The binder covers a surface of the Planctomycetia CysO-cysteine peptidase where a helix bearing phenylalanines and arginines lies beside a short stretch of strand and several loops. All structures and binding changes described here are computed, not measured.

Target sequence: MPPFTTLSVPDLLLEEVVAHARADVPLECCGLLAGHIRDGTGFVTARFAIENELRSPTDYLTDARGMFFAFRHMRERGLELLAIYHSHPTSAPVPSRRDIEHNTYGESVVHLIVGFAGTIPEVRGWWLTEAGYREAQLGGRG

The starting design is a 90-residue helical minibinder: MLKKLEREIKKYKKKLMKLFEGAPEAAVLLNNFYRSFKTISEELADEYFDALEELVKEIGNKEAEKLLKELRKVAKKYVKIRKKEDKKRR

Structure prediction before any mutation:
């Protein structure tokens, strides 16, 4: 069961996620969003850009050193991991089969995807399951 | 023999994932280890495993620490045998 139903991402942090994704085109970028859970909403207060070890336009793997330091920072500050983000440099922000297959703890965090299929980047969030996905609610308004 | 070791590794992964239900950061590192170990590189796999061991030690989950030690032994054995079999293939 997911620990919250809505992921609230402040506009500034969402802009940082998109900027990170745009800067890494044509390669997939990845990172983490952390914060606090209150009243069924995950409130993002921090972003951790994580290097993509694969340096690939079609897959990502979060760098071990970056992950370790991010998780240590989260524990020191009492932050919870709320979302993992990555980008689709040439396609829609919809989970691929690869995204589903690589997910081992899908309903514990939101998977936020930045897609560049159109002229304007689009961001969508997802709860991943063993068999598929369902869209997560984004925004502080619920 | 590799198939037997693969089954053992999957059993440890399943046990650890259950212990990590409340610790998604540990689950992510374990998943990254598994991906690297099977398909990418031994060096990356070792990096993810080192990070995971340190995280679990900081969390203080003694059962997970024990299981990780056992998993590392099996994984090292698997890599040794796989390397020997890869050299025999032409």
């Amino acid at each position: 069961m997911p620990p919250f139903t809505t992921l609230s991402v402040p506009d500034l942090l969402l802009e940082e996620v998109v900027a990170h994704a745009r800067a890494d085109v044509p390669l997939e970028c990845c990172g983490l969003l952390a914060g606090h859970i209150r009243d069924g909403t995950g409130f993002v207060t921090a972003r951790f850009a994580i290097e993509n070890e694969l340096r690939s336009p079609t897959d990502y793997l979060t760098d071990a050193r970056g992950m370790f330091f991010a998780f240590r920072h989260m524990r020191e500050r009492g932050l919870e991991l709320l979302a993992i983000y990555h980008s689709h440099p040439t396609s829609a922000p919809v989970p691929s089969r690869r995204d589903i297959e690589h997910n081992t703890y899908g309903e514990s965090v939101v998977h936020l995807i930045v897609g560049f299929a159109g002229t304007i980047p689009e961001v969508r969030g997802w709860w991943l399951t063993e068999a598929g996905y369902r869209e997560a609610q984004l925004g502080g308004r619920g | 023999m590799l198939k037997k070791l693969e089954r053992e590794i999957k059993k440890y992964k399943k046990k650890l994932m259950k212990l990590f239900e409340g610790a998604p950061e540990a689950a992510v590192l374990l998943n990254n280890f598994y991906r690297s170990f099977k398909t990418i590189s031994e060096e990356l796999a070792d990096e993810y495993f080192d990070a995971l061991e340190e995280l679990v030690k900081e969390i203080g989950n003694k059962e997970a620490e024990k299981l990780l030690k056992e998993l590392r032994k099996v994984a090292k054995k698997y890599v040794k045998i796989r390397k020997k079999e890869d050299k025999k293939r032409r």

The binder meets the target mainly through its second and third helices. Each mutant is built on the best design so far, called the template, and is compared with it.

Engineered into the template, the Glu21Asp mutation is predicted to preserve binding. This binder loop position has no steady target contact with either acid, so the shorter side chain has little to lose. Elsewhere, binder Asn31 gives up its hydrogen bond to the backbone of target His102 at no apparent cost. The template is unchanged.

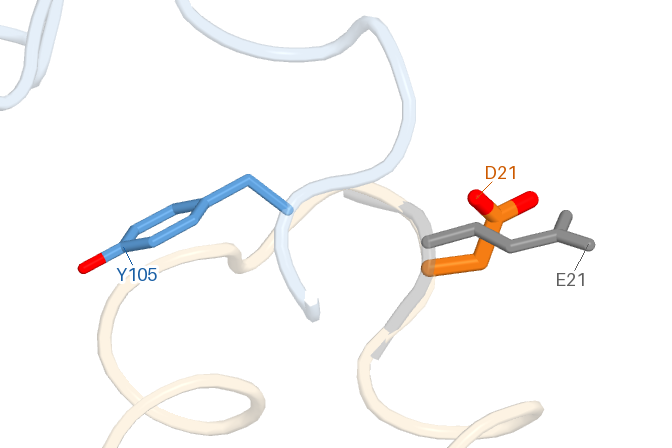
Glu21Asp is shown with the old side chain in gray, the new one in orange and target Tyr105 in blue. These views use one predicted model apiece and draw its polar contacts as dashes; the discussion ignores those that don't recur across predictions.

With Gly22Ile and Leu44Ile together, predicted binding goes down. Binder Gly22 lies in a loop without lasting target contact, while Leu44, in helix 3, rests against target Glu53. The mutant cannot be placed reliably on the target and is dropped. A branched isoleucine could restrict the loop or fit the helix less well, but the two effects cannot be separated.

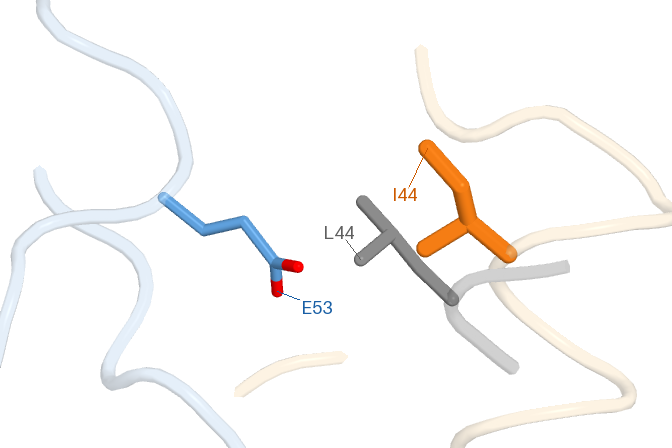
Leu44Ile is shown with target Glu53.

What Arg35Ile is expected to do to binding is reduce it. From binder helix 2, Arg35 forms a salt bridge with target Asp59, hydrogen-bonds to His102 and the Tyr60 backbone, and lies against Leu61 and His102. An isoleucine side chain can make none of those polar links, which may be why no convincing bound arrangement emerges. Arginine stays.

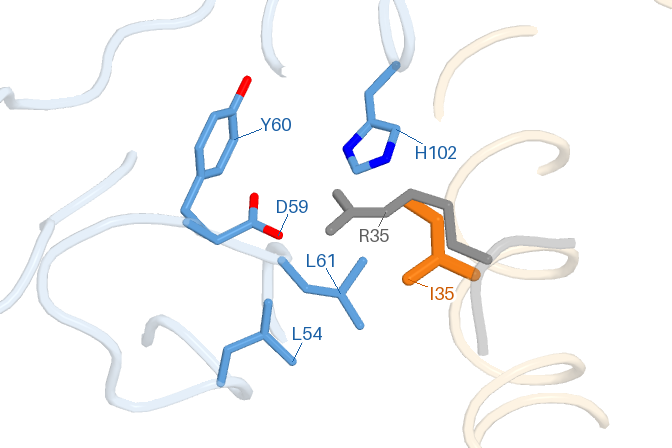
Arg35Ile is shown among target Leu54, Asp59, Tyr60, Leu61 and His102.

Under the Ile40Met and Tyr48Phe double mutant, interaction with the target is predicted to be disfavoured. Binder Ile40, in a loop, touches target Leu54. Binder Tyr48, in helix 3, sits against target Leu61, Thr62 and Ala64 and hydrogen-bonds to the Thr62 backbone. Phenylalanine lacks the hydroxyl for that bond, a plausible cost, but the mutant's placement is uncertain and methionine may share the blame. Neither is kept.

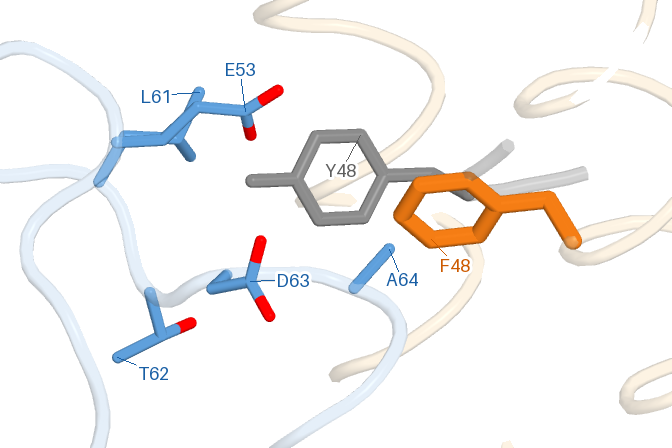
Tyr48Phe is shown with target Glu53, Leu61, Thr62, Asp63 and Ala64.

Introduced into the template, Lys4Arg preserves modelled binding. The swap keeps a positive charge on binder helix 1, away from the interface, and neither side chain engages the target. The template retains lysine.

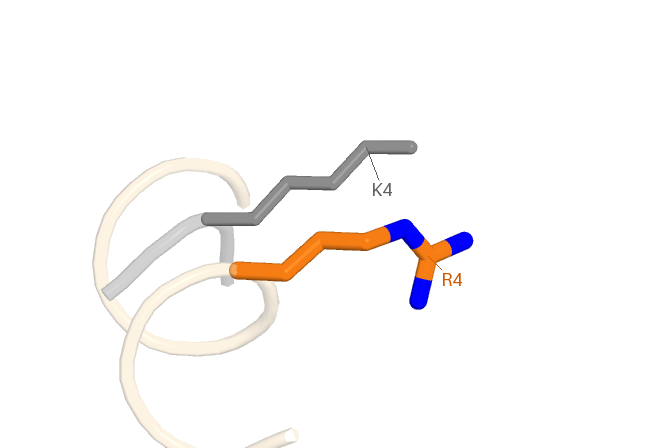
Lys4Arg is shown with no target residue close enough to draw.

For Asn31Ser, computed binding stays about level. Binder Asn31, in helix 2, hydrogen-bonds to the backbone of target His102 and leans on Thr104, whereas the shorter serine only grazes both. As with the first mutant, that hydrogen bond appears dispensable. Serine is not carried forward.

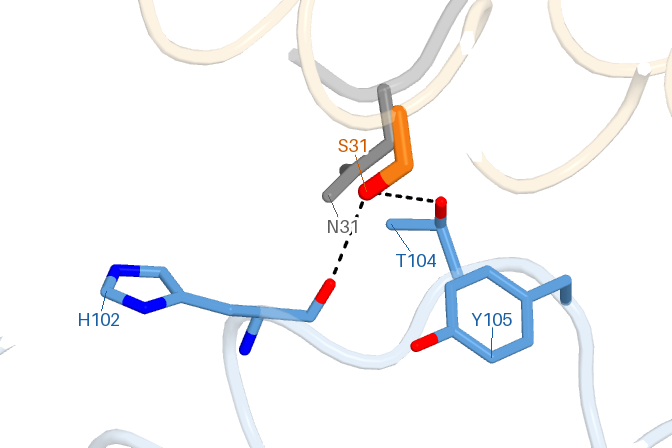
Asn31Ser is shown beside target His102, Thr104 and Tyr105.

The predicted effect of Glu21Arg with Arg35Ala is to reduce binding. The first reverses a charge in a binder loop that has no steady hold on the target. The second removes the side chain reaching target Asp59, Tyr60, Leu61 and His102. No dependable complex is modelled, and the pair is discarded. Given Arg35Ile, position 35 is the likelier cause, though this mutant does not isolate it.

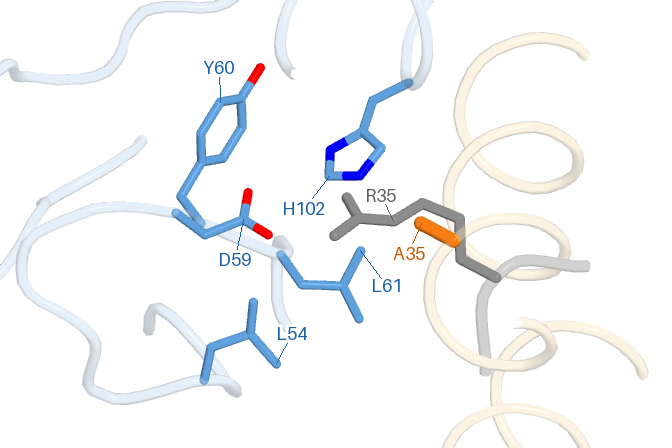
Arg35Ala is shown with target Leu54, Asp59, Tyr60, Leu61 and His102.

Under Glu54Asp, the interaction is expected to be essentially unaffected. Either acid at this position in binder helix 3 rests against target Phe68. Binder Ala51 loses its own contact with that ring without an evident penalty, and the template keeps glutamate.

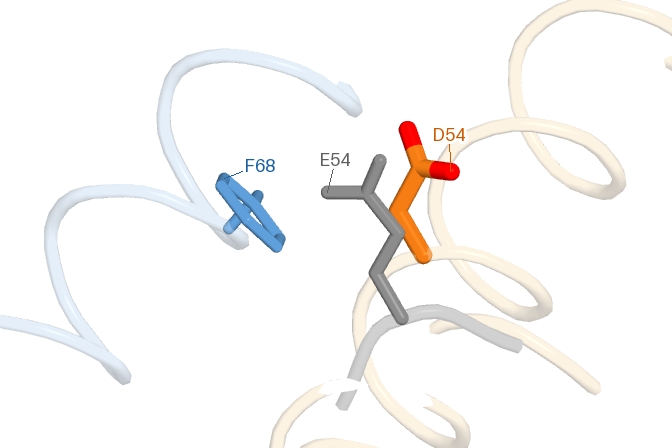
Glu54Asp is shown next to target Phe68.

Built into the template, Leu29Lys greatly loosens predicted binding. Binder Leu29, in helix 2, lies against target Phe71, on the hydrophobic face of the target helix. Lysine probably brings a charge where it would be partly shut away from water, and the mutant has no trustworthy position on the target. Leucine stays.

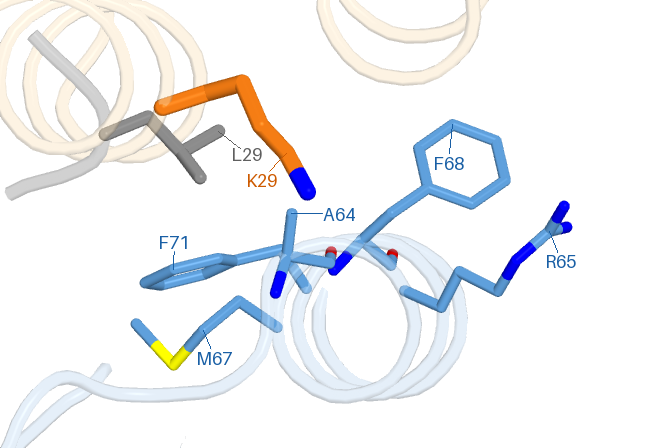
Leu29Lys is shown with target Ala64, Arg65, Met67, Phe68 and Phe71.

With Glu21Pro and Ile40Lys, modelled binding stays put. Both are binder loop positions. Residue 21 still makes no lasting contact, and lysine at 40 abandons the isoleucine's contact with target Leu54. That contact therefore seems to matter little, which points, without proof, to Tyr48Phe as the costly half of the earlier pair. The template is unchanged.

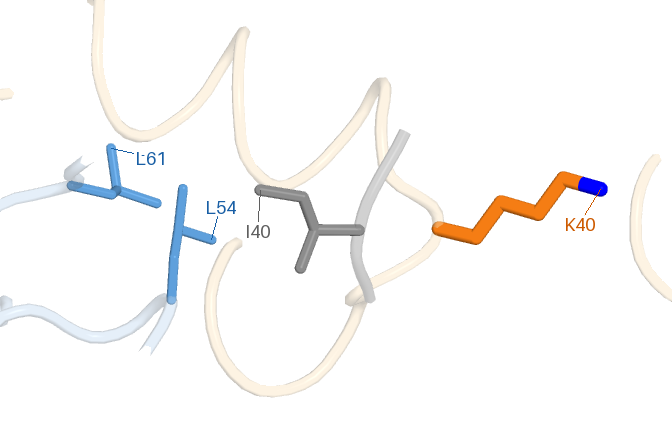
Ile40Lys is shown with target Leu54 and Leu61.

What Pro24Tyr does to predicted binding is essentially nothing. Proline, early in binder helix 2, touches target Leu81 and Tyr105; tyrosine touches Leu81 and Ser108, and the binder shifts. Binder Val28 moves from target Met67 to Phe71, binder Asn32 moves from target Leu61 to Met67, and binder Leu44 gains target Ala64. Binder Asn31 loses its bond to target His102. The gains and losses seem to cancel, and proline is retained.

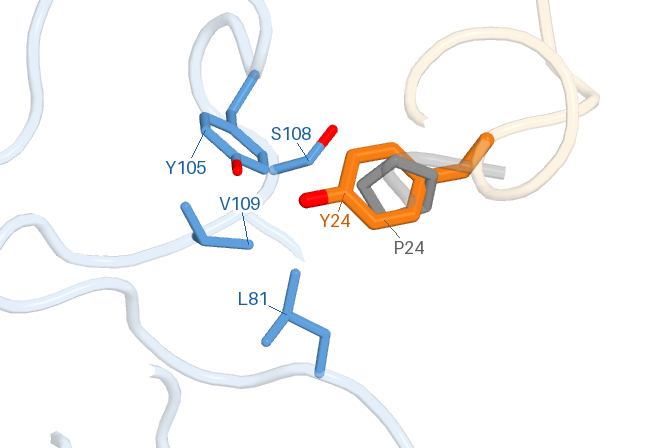
Pro24Tyr is shown with target Leu81, Tyr105, Ser108 and Val109.

Under Ala51Leu, interaction with the target is predicted to be strongly favoured. Both residues meet target Phe68 from binder helix 3, but leucine offers much more hydrophobic surface and probably covers the ring better. Binder Glu25 also gains contact with target Leu81, and binder Glu47 no longer sits near the like charge of target Glu53. Packing is lost between binder Tyr48 and target Thr62, and between binder Glu54 and target Phe68. This mutant becomes the template.

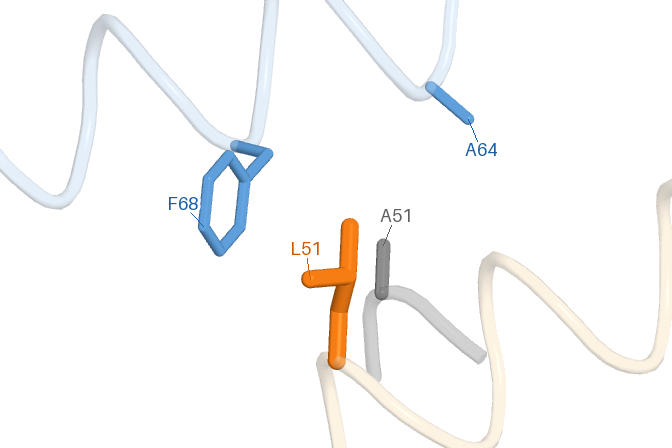
Ala51Leu is shown with target Ala64 and Phe68.

Engineered into this new template, Asn31His sharply loosens computed binding. Binder Asn31 here bonds to the backbone of target His102 and rests on Tyr105, while histidine only brushes His102 and Thr104. Serine weakened the contacts without penalty in the earlier template, so the trouble may be fitting a bulkier ring beside this target loop; the contacts alone do not explain so large a drop. Asparagine stays.

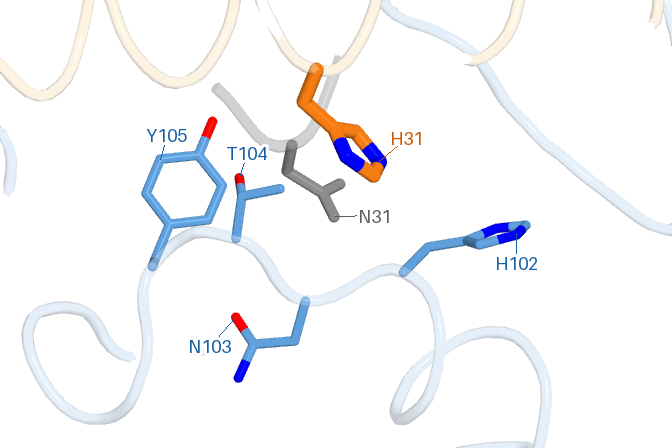
Asn31His is shown with target His102, Asn103, Thr104 and Tyr105.

For Arg35Tyr, predicted binding goes down steeply. Tyrosine still lies against target Leu61 and His102, but it replaces the Asp59 salt bridge with a hydrogen bond and loses the bonds to Tyr60 and His102. Binder Glu47 and Glu54 gain packing with target Ala64 and Phe68, respectively, while binder Glu25, Asn31 and Glu58 lose theirs with target Leu81, Tyr105 and Arg75. This template seems to depend on the arginine's polar network, and the mutation is rejected.

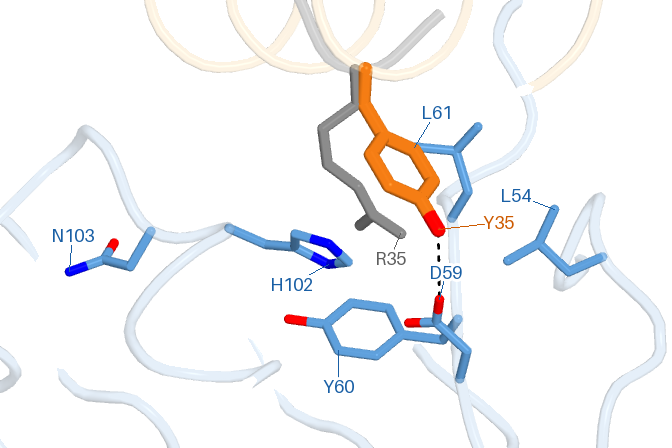
Arg35Tyr is shown among target Leu54, Asp59, Tyr60, Leu61, His102 and Asn103.

The expected effect of Glu25Asn is to improve binding. In binder helix 2, glutamate simply lies against target Phe71 and Leu81. Asparagine keeps the Phe71 contact and hydrogen-bonds to the Leu81 backbone, so a neutral amide probably suits this largely nonpolar spot better than a charge. Binder Val28 trades target Met67 for Phe71, Leu81 and Ile84, while binder Pro24 and Asn32 lose contact with target Leu81 and Leu61, respectively. Asn25 joins Leu51 in the template.

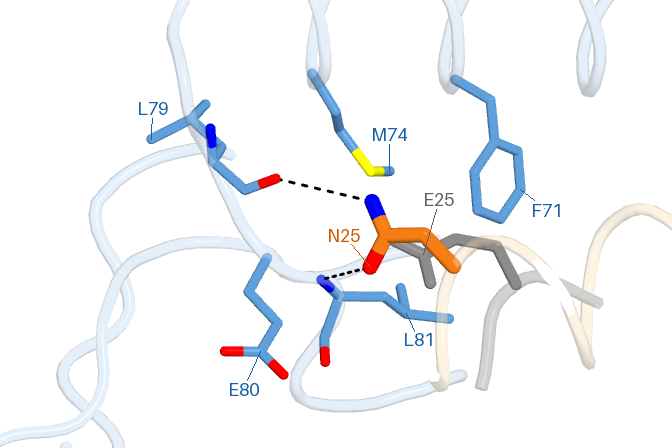
Glu25Asn is shown with target Phe71, Met74, Leu79, Glu80 and Leu81.

Under Leu55Ile, the modelled interaction is about unaffected. Leu55, in binder helix 3, only skims target Arg75, and isoleucine settles against it more fully. However, binder Asn25 loses its bond to the target Leu81 backbone and binder Leu51 loses contact with target Phe71, perhaps offsetting the gain. The template keeps leucine.

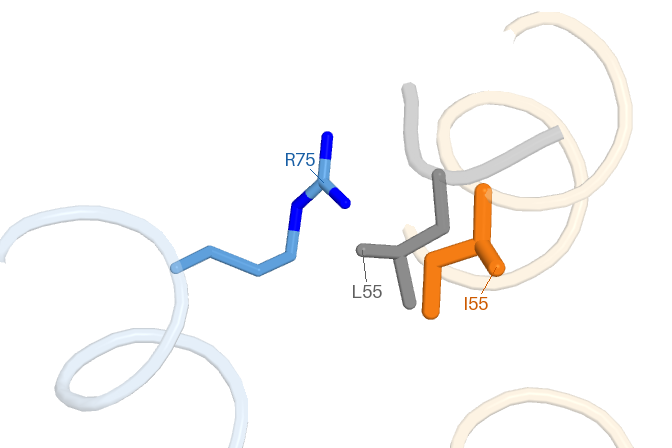
Leu55Ile is shown beside target Arg75.

Introduced together, Asn32His and Glu58Asp are predicted to tighten binding. In binder helix 2, histidine preserves the asparagine's hydrogen bonds to the backbone and side chain of target Thr62 and its contact with Met67, and adds packing against Ala64 and Thr104. In binder helix 3, aspartate preserves the salt bridge with target Arg75. Binder Arg35 gains a hydrogen bond to target Thr104, and binder Glu47 a salt bridge with target Arg65. Binder Met17 and Asn31 part from target Tyr105, and binder Val28 from target Ile84. The histidine's broader contact may contribute, but neither mutation is tested alone. Both enter the template.

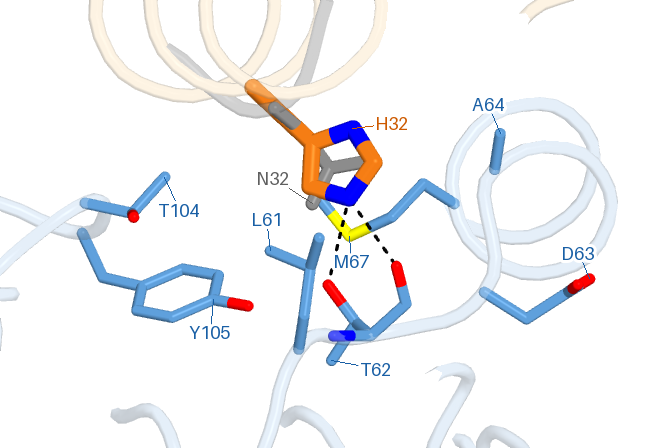
Asn32His is shown with target Leu61, Thr62, Asp63, Ala64, Met67, Thr104 and Tyr105.

With Tyr48Leu, computed binding falls a long way. Binder Tyr48 now hydrogen-bonds to the backbone of target Ala64 and lies against Ala64 and Phe68; leucine keeps only the Phe68 contact. Binder His32 and Arg35 also lose hold of target Thr104. The tyrosine's reach and hydroxyl probably help seat the binder, a reading consistent with the earlier mutant containing Tyr48Phe. Tyrosine stays.

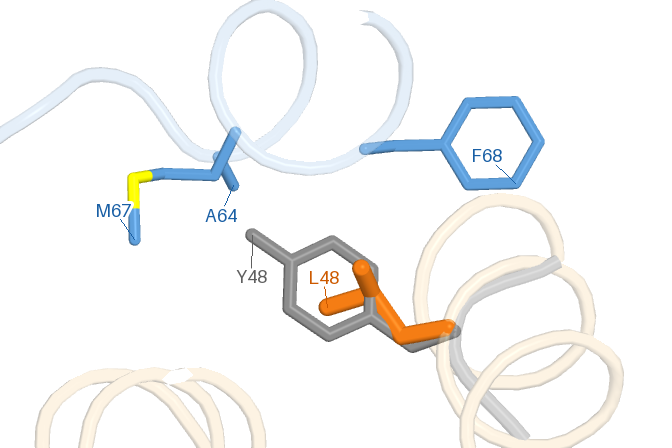
Tyr48Leu is shown with target Ala64, Met67 and Phe68.

What Arg35Glu does to predicted binding is next to nothing, despite the reversed charge. In this template, binder Arg35 touches target Leu61 and hydrogen-bonds to Thr104, but no longer pairs with Asp59. Glutamate rests against target Thr104, while binder His32 loses that contact. The earlier, costly replacements disrupted a network that is now absent, which may explain the tolerance, although glutamate is untested in those templates. The mutation is not adopted.

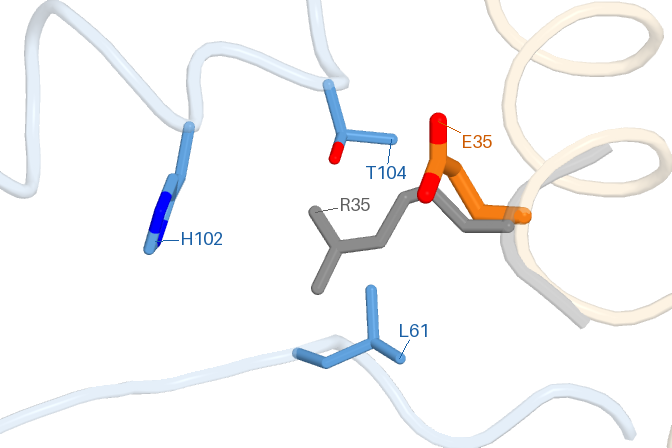
Arg35Glu is shown with target Leu61, His102 and Thr104.

The best design overall carries Glu25Asn, Asn32His, Ala51Leu and Glu58Asp, and it is predicted to bind far better than the starting design, with a confidently modelled interface.

Final sequence: MLKKLEREIKKYKKKLMKLFEGAPNAAVLLNHFYRSFKTISEELADEYFDLLEELVKDIGNKEAEKLLKELRKVAKKYVKIRKKEDKKRR

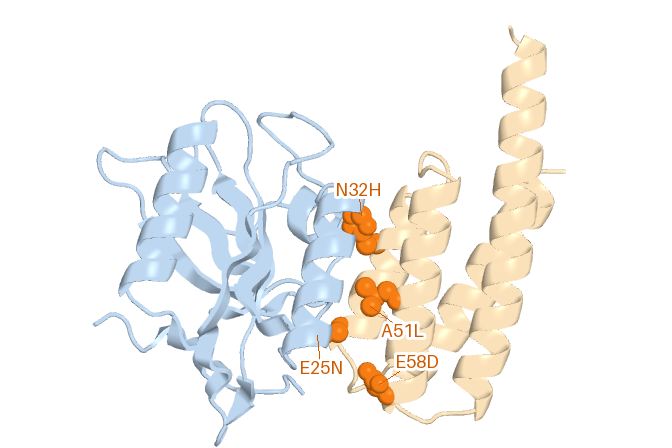
The final complex is shown with the target in pale blue, the binder in pale orange and the side chains that differ from the start as orange spheres.

The predictions favour a binder that covers target Phe68 and Phe71 with hydrophobic side chains: leucine at binder positions 29 and 51, supported by Val28 and Leu44. Around that patch, they favour side chains that both pack and hydrogen-bond to the target backbone. Binder Asn25 does this at target Leu79 and Leu81, binder His32 at target Thr62, and binder Tyr48 at target Ala64. Acids suit the edge, where binder Glu47 pairs with target Arg65, and binder Glu54 and Asp58 with target Arg75.

Binder position 31 is best kept small and polar, and position 35 favours arginine wherever it bridges to target Asp59. The changes tried at binder positions 4, 21 and 40 bring no predicted gain. The substitutions to avoid are lysine at 29, a bulky ring at 31, loss of the tyrosine at 48, and an uncharged replacement for Arg35 while its polar network is in place.